Engineer: The target is a thioesterase domain-containing protein from Rhodobacterales.

Target sequence: MTTRAAYPAFVALQTRWSDNDEYGHMNNAAYYQLFDTAVSNWQQDNGLIIRGPNATRFVVVENGCKYHRETGYPHPLQIGLRIPHIGRSSVRFDLGLFQDDQDTPCATGFFAMVHVGDTGQSAPLPDPVRAIFQRLATPA

Starting antibody Fv, with heavy (HC) and light (LC) chains each numbered sequentially: VH: EVQLQESGPGLAKPSQTLSLTCSVTGSSITSGIWNWIRKFPGNKLEYMGYIEYSGSAYYNPSLKSQISITRDTSKNHYYLQLNSVTTEDTATYYCARDGVRLILLDVWGTGTTVTVSS VL: DIVLTQSPASLPVSLGQRATISCRASKSDSGGYEIIVHWYQQKPGQPPKPLIYLTSSLASGVPARFSGSGSGTDFTLNIHPVEEEDAATYYCQHDGYTVWTFGGGTKLEIK

Computed backbone of the complex, before any changes:
Amino acid sequence: MTTRAAYPAFVALQTRWSDNDEYGHMNNAAYYQLFDTAVSNWQQDNGLIIRGPNATRFVVVENGCKYHRETGYPHPLQIGLRIPHIGRSSVRFDLGLFQDDQDTPCATGFFAMVHVGDTGQSAPLPDPVRAIFQRLATPA
Amino acid sequence: EVQLQESGPGLAKPSQTLSLTCSVTGSSITSGIWNWIRKFPGNKLEYMGYIEYSGSAYYNPSLKSQISITRDTSKNHYYLQLNSVTTEDTATYYCARDGVRLILLDVWGTGTTVTVSS
Amino acid sequence: DIVLTQSPASLPVSLGQRATISCRASKSDSGGYEIIVHWYQQKPGQPPKPLIYLTSSLASGVPARFSGSGSGTDFTLNIHPVEEEDAATYYCQHDGYTVWTFGGGTKLEIK
Repeated sequence: MTTRAAYPAFVALQTRWSDNDEYGHMNNAAYYQLFDTAVSNWQQDNGLIIRGPNATRFVVVENGCKYHRETGYPHPLQIGLRIPHIGRSSVRFDLGLFQDDQDTPCATGFFAMVHVGDTGQSAPLPDPVRAIFQRLATPA
Repeated sequence: EVQLQESGPGLAKPSQTLSLTCSVTGSSITSGIWNWIRKFPGNKLEYMGYIEYSGSAYYNPSLKSQISITRDTSKNHYYLQLNSVTTEDTATYYCARDGVRLILLDVWGTGTTVTVSS
Repeated sequence: DIVLTQSPASLPVSLGQRATISCRASKSDSGGYEIIVHWYQQKPGQPPKPLIYLTSSLASGVPARFSGSGSGTDFTLNIHPVEEEDAATYYCQHDGYTVWTFGGGTKLEIK
């Protein structure tokens, strides 16, 4: 089981009433939204331009989520991030969703993404962007 | 439909410069990543390098003293130049493009065989 | 450089049986990153074609009888059931921070 120690970085996020389904548990779509927000927030906080004409653009080529424990509104959450793989044009984020001070995640997920140029074609990761992602190198 | 076709001399002598052309149809080489790969006798593959949409090139470090990859955007061609060839450069040479949403080489040319012998 | 060792070099198999091809990396990628591999199929007289990307994802148009798996330094391509049209040479390719390298190839033959 992955623990908090597996993640070199964390992003704190709030839940909302609308994140829960009719049974009081977090909607499956909300997990992907929280993970996507955490990746985006981390990127911006670390100097990536992710919007506008000078943005480093990515498309998701694969993602997934495993659910281990229920969570939802009104709990504050922390999303752990690590990057287990960087390719020529690609990056994989592994993510863990943690409630409160729990050491084991409520959910784990991943996003495999490809950098694309202005025409939507794959493009090599620029060296400055690669250097930013290397800050999240997975512990051996 | 994107198509790539290699052309080259077929035969070269040691110490010569090998020059190959990849002719591209169905897509502009000013978009994407355009690669060279070679297959030696015995079926071993070696990644040689690329030229990307902006015109910047990358070379396999093992080849960097010999190799040059350039392009002519008006002809929609890109080129491989390999200096000071030896018999060890005998191979089938392929050009190939990176996939748009795939992170591998999705379209390859048919290959052109070059024999280096005296 | 990361050396990919494929085994076996030649794999005779009967129609309908399972073919298993191994690809082993000599080390992890630079900086401690995980290895991922892509797989290509090359039939005689044809260029290589993509088969599997990101270790386990099927390329477009590839039938479900193909599957990829692996982690660490050990990767596997599986074909079940083997069909006549699967006779080809299969290559794994490492994708990562360091220069791309290919396995030595595995020739699948229908006996």

All structures and binding outcomes here are computed predictions, not experimental measurements.

The first trial is HC D98Y, in CDR-H3. How does it fare?

Analyst: Predicted affinity falls sharply. HC D98 forms a salt bridge with target R88, and with tyrosine there is no reliable bound structure. Losing the negative charge is a plausible cause, as is the ring's bulk. The starting design remains the incumbent.

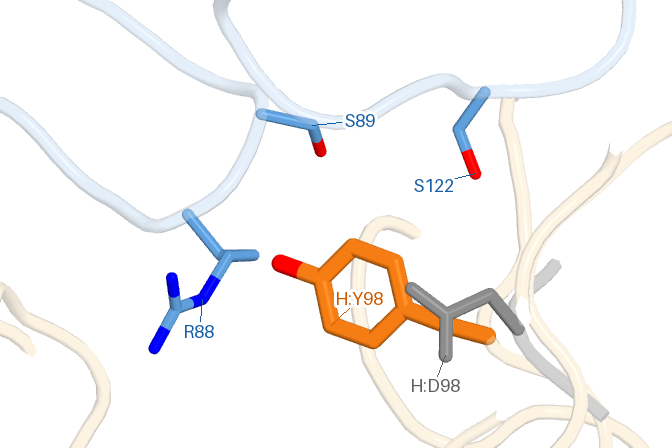
HC D98Y is shown with the old side chain in gray, the new one in orange, and target R88, S89 and S122 in blue. Throughout, dashed lines are the polar contacts of just the one model drawn; some don't hold up in repeat predictions, and the text doesn't count them.

Engineer: What about HC D98S at the same position?

Analyst: That is also a large predicted loss, and the antibody's placement is again uncertain. Serine is small, so bulk cannot explain both results. Both substitutions remove the carboxylate, which suggests that target R88 needs a charged partner here.

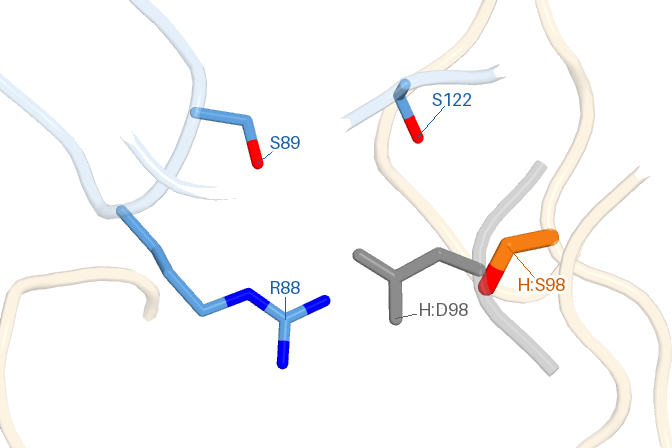
HC D98S appears beside target R88, S89 and S122.

Engineer: How does HC S31D + LC D95A do, in CDR-H1 and CDR-L3?

Analyst: It is expected to be a much weaker binder. In the incumbent, HC S31 hydrogen-bonds to target T119, while LC D95 only grazes target H85, G87 and R88. The variant has no dependable binding geometry. It adds a negative charge at one site and removes one at another, and their effects cannot be separated.

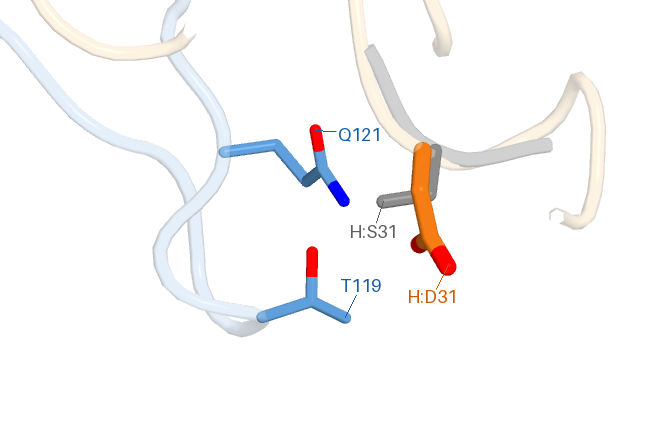
HC S31D is shown near target T119 and Q121, with the variant laid onto the earlier design's pose.

Engineer: And LC G96M, in CDR-L3?

Analyst: Predicted affinity rises, making this the incumbent. The glycine lies at the edge of contact with target H85 through R88, and methionine makes no consistent contact with the target. The contacts do not explain the gain.

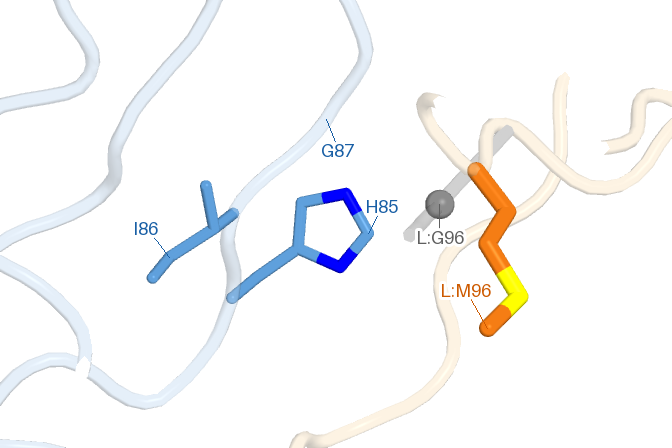
LC G96M is drawn with target H85, I86 and G87.

Engineer: What does HC I103Y do in CDR-H3?

Analyst: The variant is predicted to bind far more weakly. Isoleucine rests against target S90, whereas the tyrosine design cannot be placed with confidence. The site may lack room for a long aromatic side chain with a polar tip.

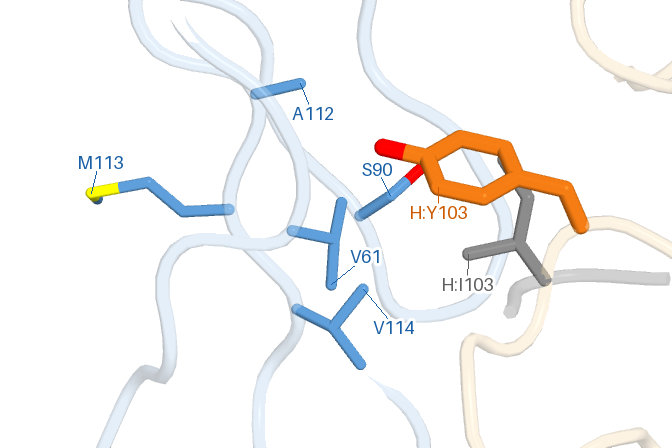
HC I103Y is shown among target V61, S90, A112, M113 and V114.

Engineer: In the same loop, what comes of HC V100S?

Analyst: A large predicted loss. Valine lies against target Q121, and serine leaves the complex without a trustworthy arrangement. A small hydroxyl side chain probably cannot replace the nonpolar surface that valine offers.

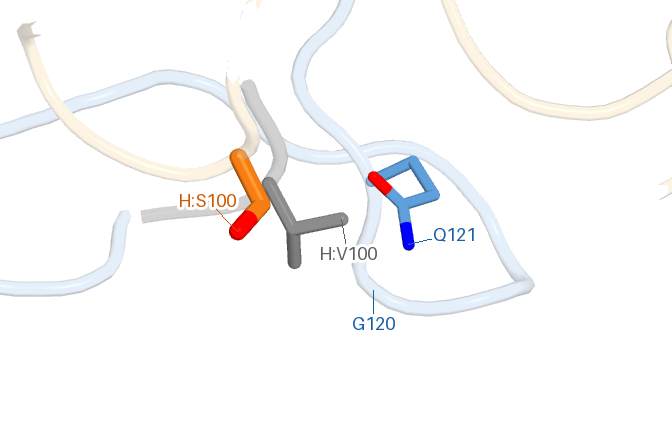
HC V100S appears with target G120 and Q121.

Engineer: How about LC Y33N, in CDR-L1?

Analyst: This design is predicted to bind more tightly and becomes the incumbent. Tyrosine leans on target I86 and A137 and hydrogen-bonds to target Q134. Asparagine instead touches target H85 and hydrogen-bonds to the backbone of target I86. LC D95 also gains a hydrogen bond to the backbone of target R88. The shorter amide may let the light chain settle closer to this target loop.

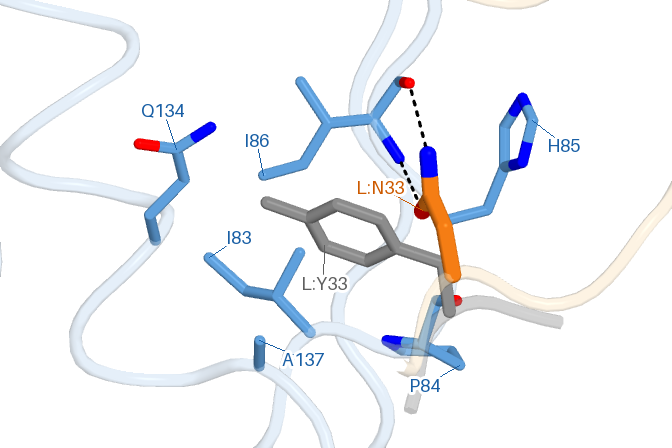
LC Y33N is shown with target P84, H85, I86, Q134 and A137.

Engineer: What happens with HC I33L, in CDR-H1?

Analyst: Predicted affinity falls, so the incumbent stands. Isoleucine covers target S122, A123 and P124, and leucine loses S122. New contacts elsewhere, LC N33 with target I86 and LC Y53 with target V61, evidently do not compensate. Since the two side chains are isomers, shape is the likely issue: branching near the backbone may fit this stretch better.

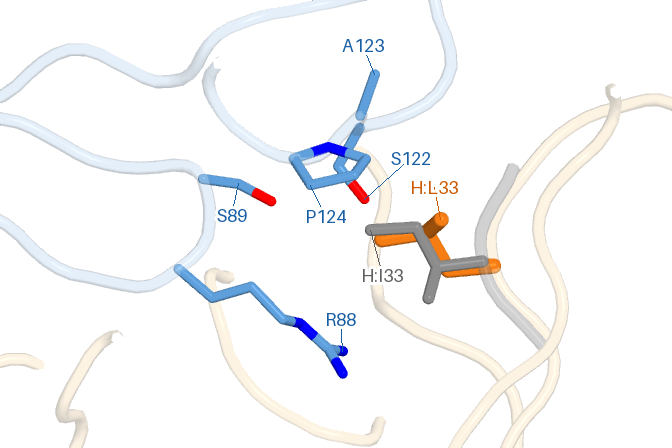
HC I33L is drawn beside target R88, S89, S122, A123 and P124.

Engineer: And LC Y97E + LC W100F, both in CDR-L3?

Analyst: Predicted affinity is essentially unchanged, and the pair is not carried forward. LC E97 touches target R130 as the tyrosine does, and LC F100 keeps the tryptophan's contact with target R88. HC S31 adds a contact with target Q121, and LC N33 with target I86. Despite its charge, the glutamate shows no salt bridge. Both substitutions may be tolerated, or their effects may cancel.

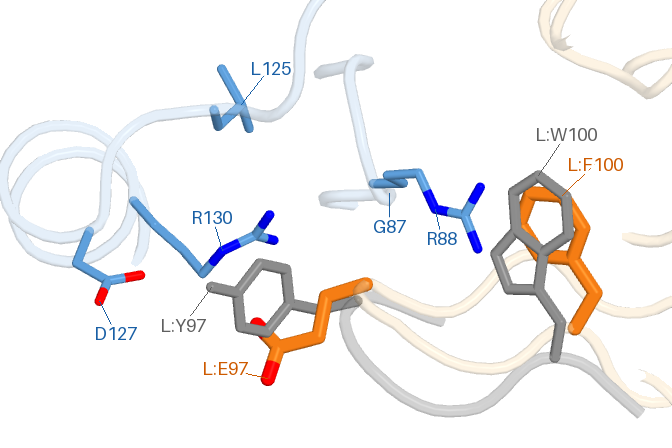
LC Y97E + LC W100F is shown with target G87, R88, L125, D127 and R130.

Engineer: Where does LC E34Y, in CDR-L1, lead?

Analyst: To a steep fall in predicted affinity. The glutamate forms a salt bridge with target R82 and sits against target P84, while its backbone hydrogen-bonds to the P84 backbone and to target H85. No convincing complex emerges with tyrosine. It cannot supply the charge, and its ring may disturb those backbone bonds.

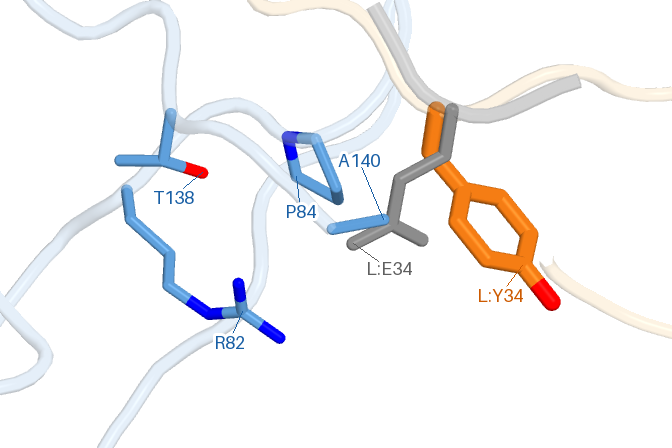
LC E34Y appears near target R82, P84, T138 and A140.

Engineer: What about LC I36V + LC L54F, in CDR-L1 and CDR-L2?

Analyst: The variant is expected to be a stronger binder and takes over as the incumbent. Valine preserves isoleucine's contact with target H85. Leucine hardly reaches target V61, E62 and A112, whereas phenylalanine presses against target S90 and A112. Elsewhere, HC S31 gains contact with target Q121, and LC D95 with target G87. The ring plausibly fills space over small strand residues, but neither substitution is tried alone, so the credit belongs to the pair.

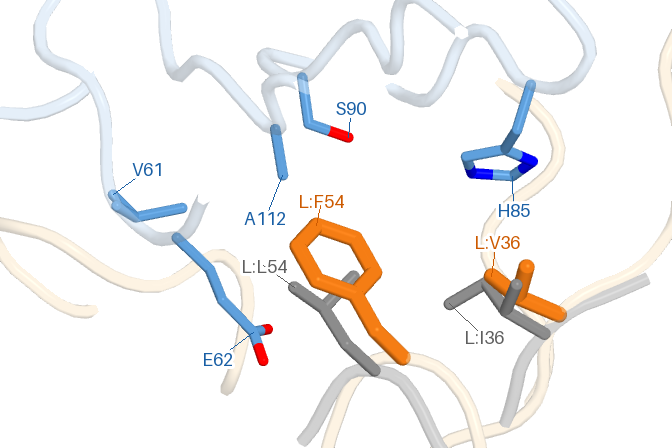
LC I36V + LC L54F is drawn with target V61, E62, H85, S90 and A112.

Engineer: How does HC S27W + LC N33T fare, in CDR-H1 and CDR-L1?

Analyst: It is predicted to bind much more weakly. Tryptophan turns serine's marginal contact with target Q121 into a fuller one. Threonine touches target P84, H85, I86 and A137 but lacks asparagine's hydrogen bond to the I86 backbone. The salt bridge from LC E34 to target R82 also disappears, as does the contact of LC D95 with target G87. The added packing seems a poor trade for those polar bonds, though either substitution could be responsible.

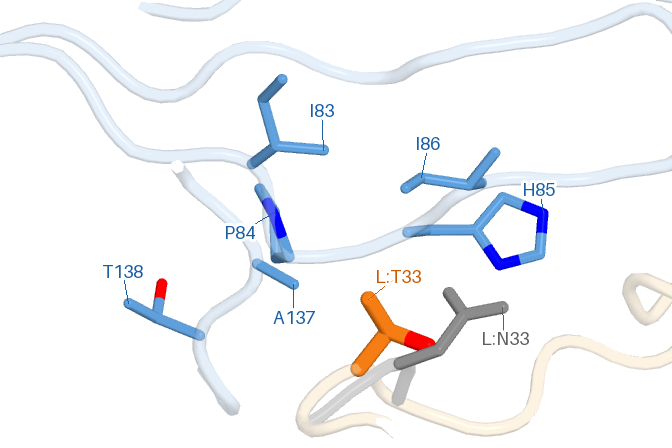
LC N33T is shown beside target P84, H85, I86, A137 and T138.

Engineer: And LC N33T + LC W100I, in CDR-L1 and CDR-L3?

Analyst: Again the predicted loss is large. Threonine makes the same contacts and again lacks the bond to target I86. Isoleucine still meets target R88, but has no aromatic face for its positive charge. Several links vanish: LC F54 to target A112, and the hydrogen bonds from LC S57 to target E62 and from the LC D95 backbone to target H85. In exchange, HC L102 meets target V61, LC F54 meets target H85, and LC D95 bonds backbone to backbone with target R88. LC N33T is the common suspect in these two trials, but neither isolates it.

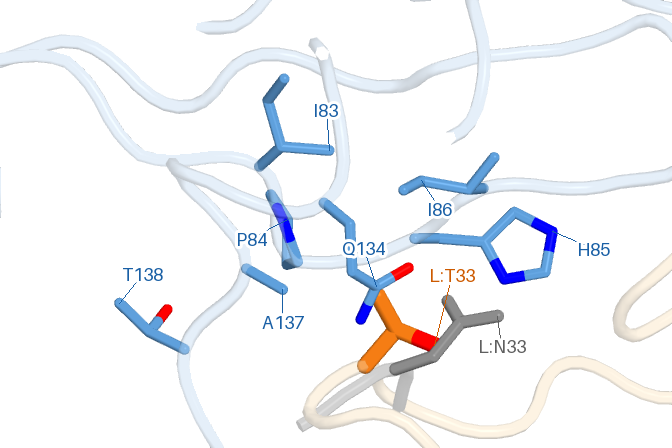
LC N33T appears with target P84, H85, I86, Q134 and A137.

Engineer: What is the effect of HC G99P, in CDR-H3?

Analyst: Predicted affinity falls a long way. In the incumbent, glycine only brushes target S122, and the proline variant has no well-defined bound position. So faint a contact explains little. Proline restricts the backbone and removes its amide hydrogen, which could distort the loop between HC D98 and HC V100.

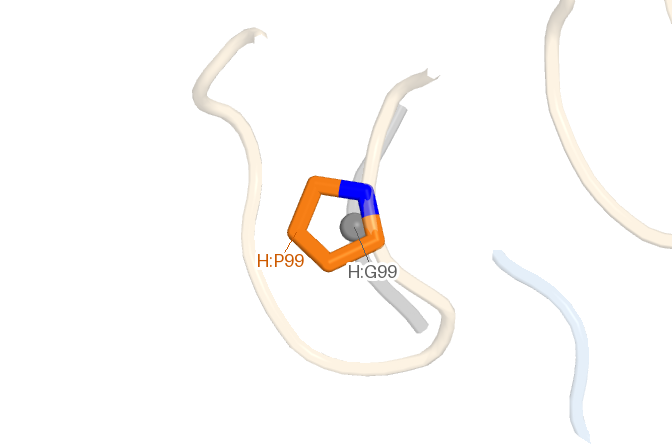
HC G99P is shown with no target residue close enough to be drawn.

Engineer: How about HC S31N + LC G32S, in CDR-H1 and CDR-L1?

Analyst: That is expected to be a weaker binder, so the incumbent stays. Asparagine keeps serine's hydrogen bond to target T119 and its contacts with target T119 and Q121. LC G32 skims target P84, A137 and T138, and its replacement skims only A137. LC D95 loses contact with target G87, but these small differences do not clearly explain the result.

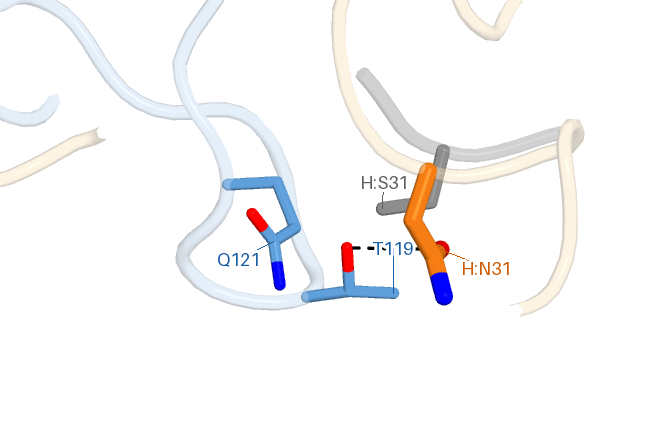
HC S31N is drawn with target T119 and Q121.

Engineer: Which design is best overall?

Analyst: The one carrying LC Y33N + LC I36V + LC L54F + LC G96M, with the heavy chain unchanged. It is predicted to bind far more tightly than the start, with moderate confidence in the modelled interface.

Final sequence: VH: EVQLQESGPGLAKPSQTLSLTCSVTGSSITSGIWNWIRKFPGNKLEYMGYIEYSGSAYYNPSLKSQISITRDTSKNHYYLQLNSVTTEDTATYYCARDGVRLILLDVWGTGTTVTVSS VL: DIVLTQSPASLPVSLGQRATISCRASKSDSGGNEIVVHWYQQKPGQPPKPLIYFTSSLASGVPARFSGSGSGTDFTLNIHPVEEEDAATYYCQHDMYTVWTFGGGTKLEIK

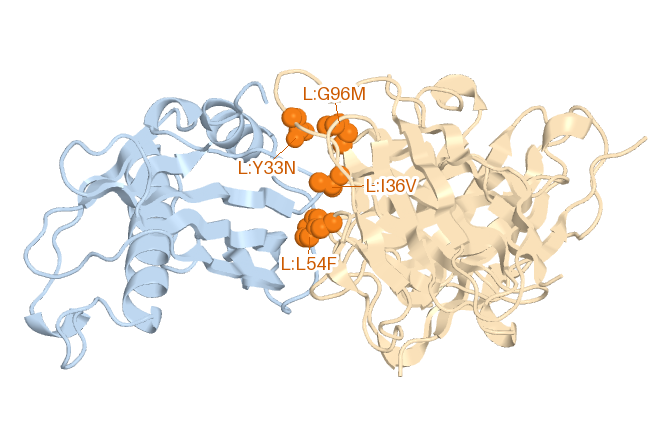
The whole final complex is shown with the target in pale blue, the binder in pale orange, and side chains that differ from the start as orange spheres.

Engineer: What does this target want from a binder?

Analyst: The predictions favor acidic partners for its arginines: HC D98 for target R88 and LC E34 for target R82. Around target R88, they also place hydrogen bonds from HC N35 and HC Y47, and aromatic rings at HC Y50 and LC W100.

Along the target loop from P84 to R88, they favor compact polar residues that reach the backbone, especially LC N33, supported by LC D95. Branched nonpolar side chains suit HC I33, HC V100 and HC I103, which cover target Q121 through P124, S90 and V114. LC V36 and LC F54 are favored together, against target H85, S90 and A112, while LC M96 helps for reasons the contacts leave open.

The predictions argue against removing either salt bridge, or placing leucine at HC 33, proline at HC 99, serine at HC 100 or tyrosine at HC 103. Less certainly, they also argue against giving up the hydrogen bond from LC N33 to the target backbone in exchange for broader packing.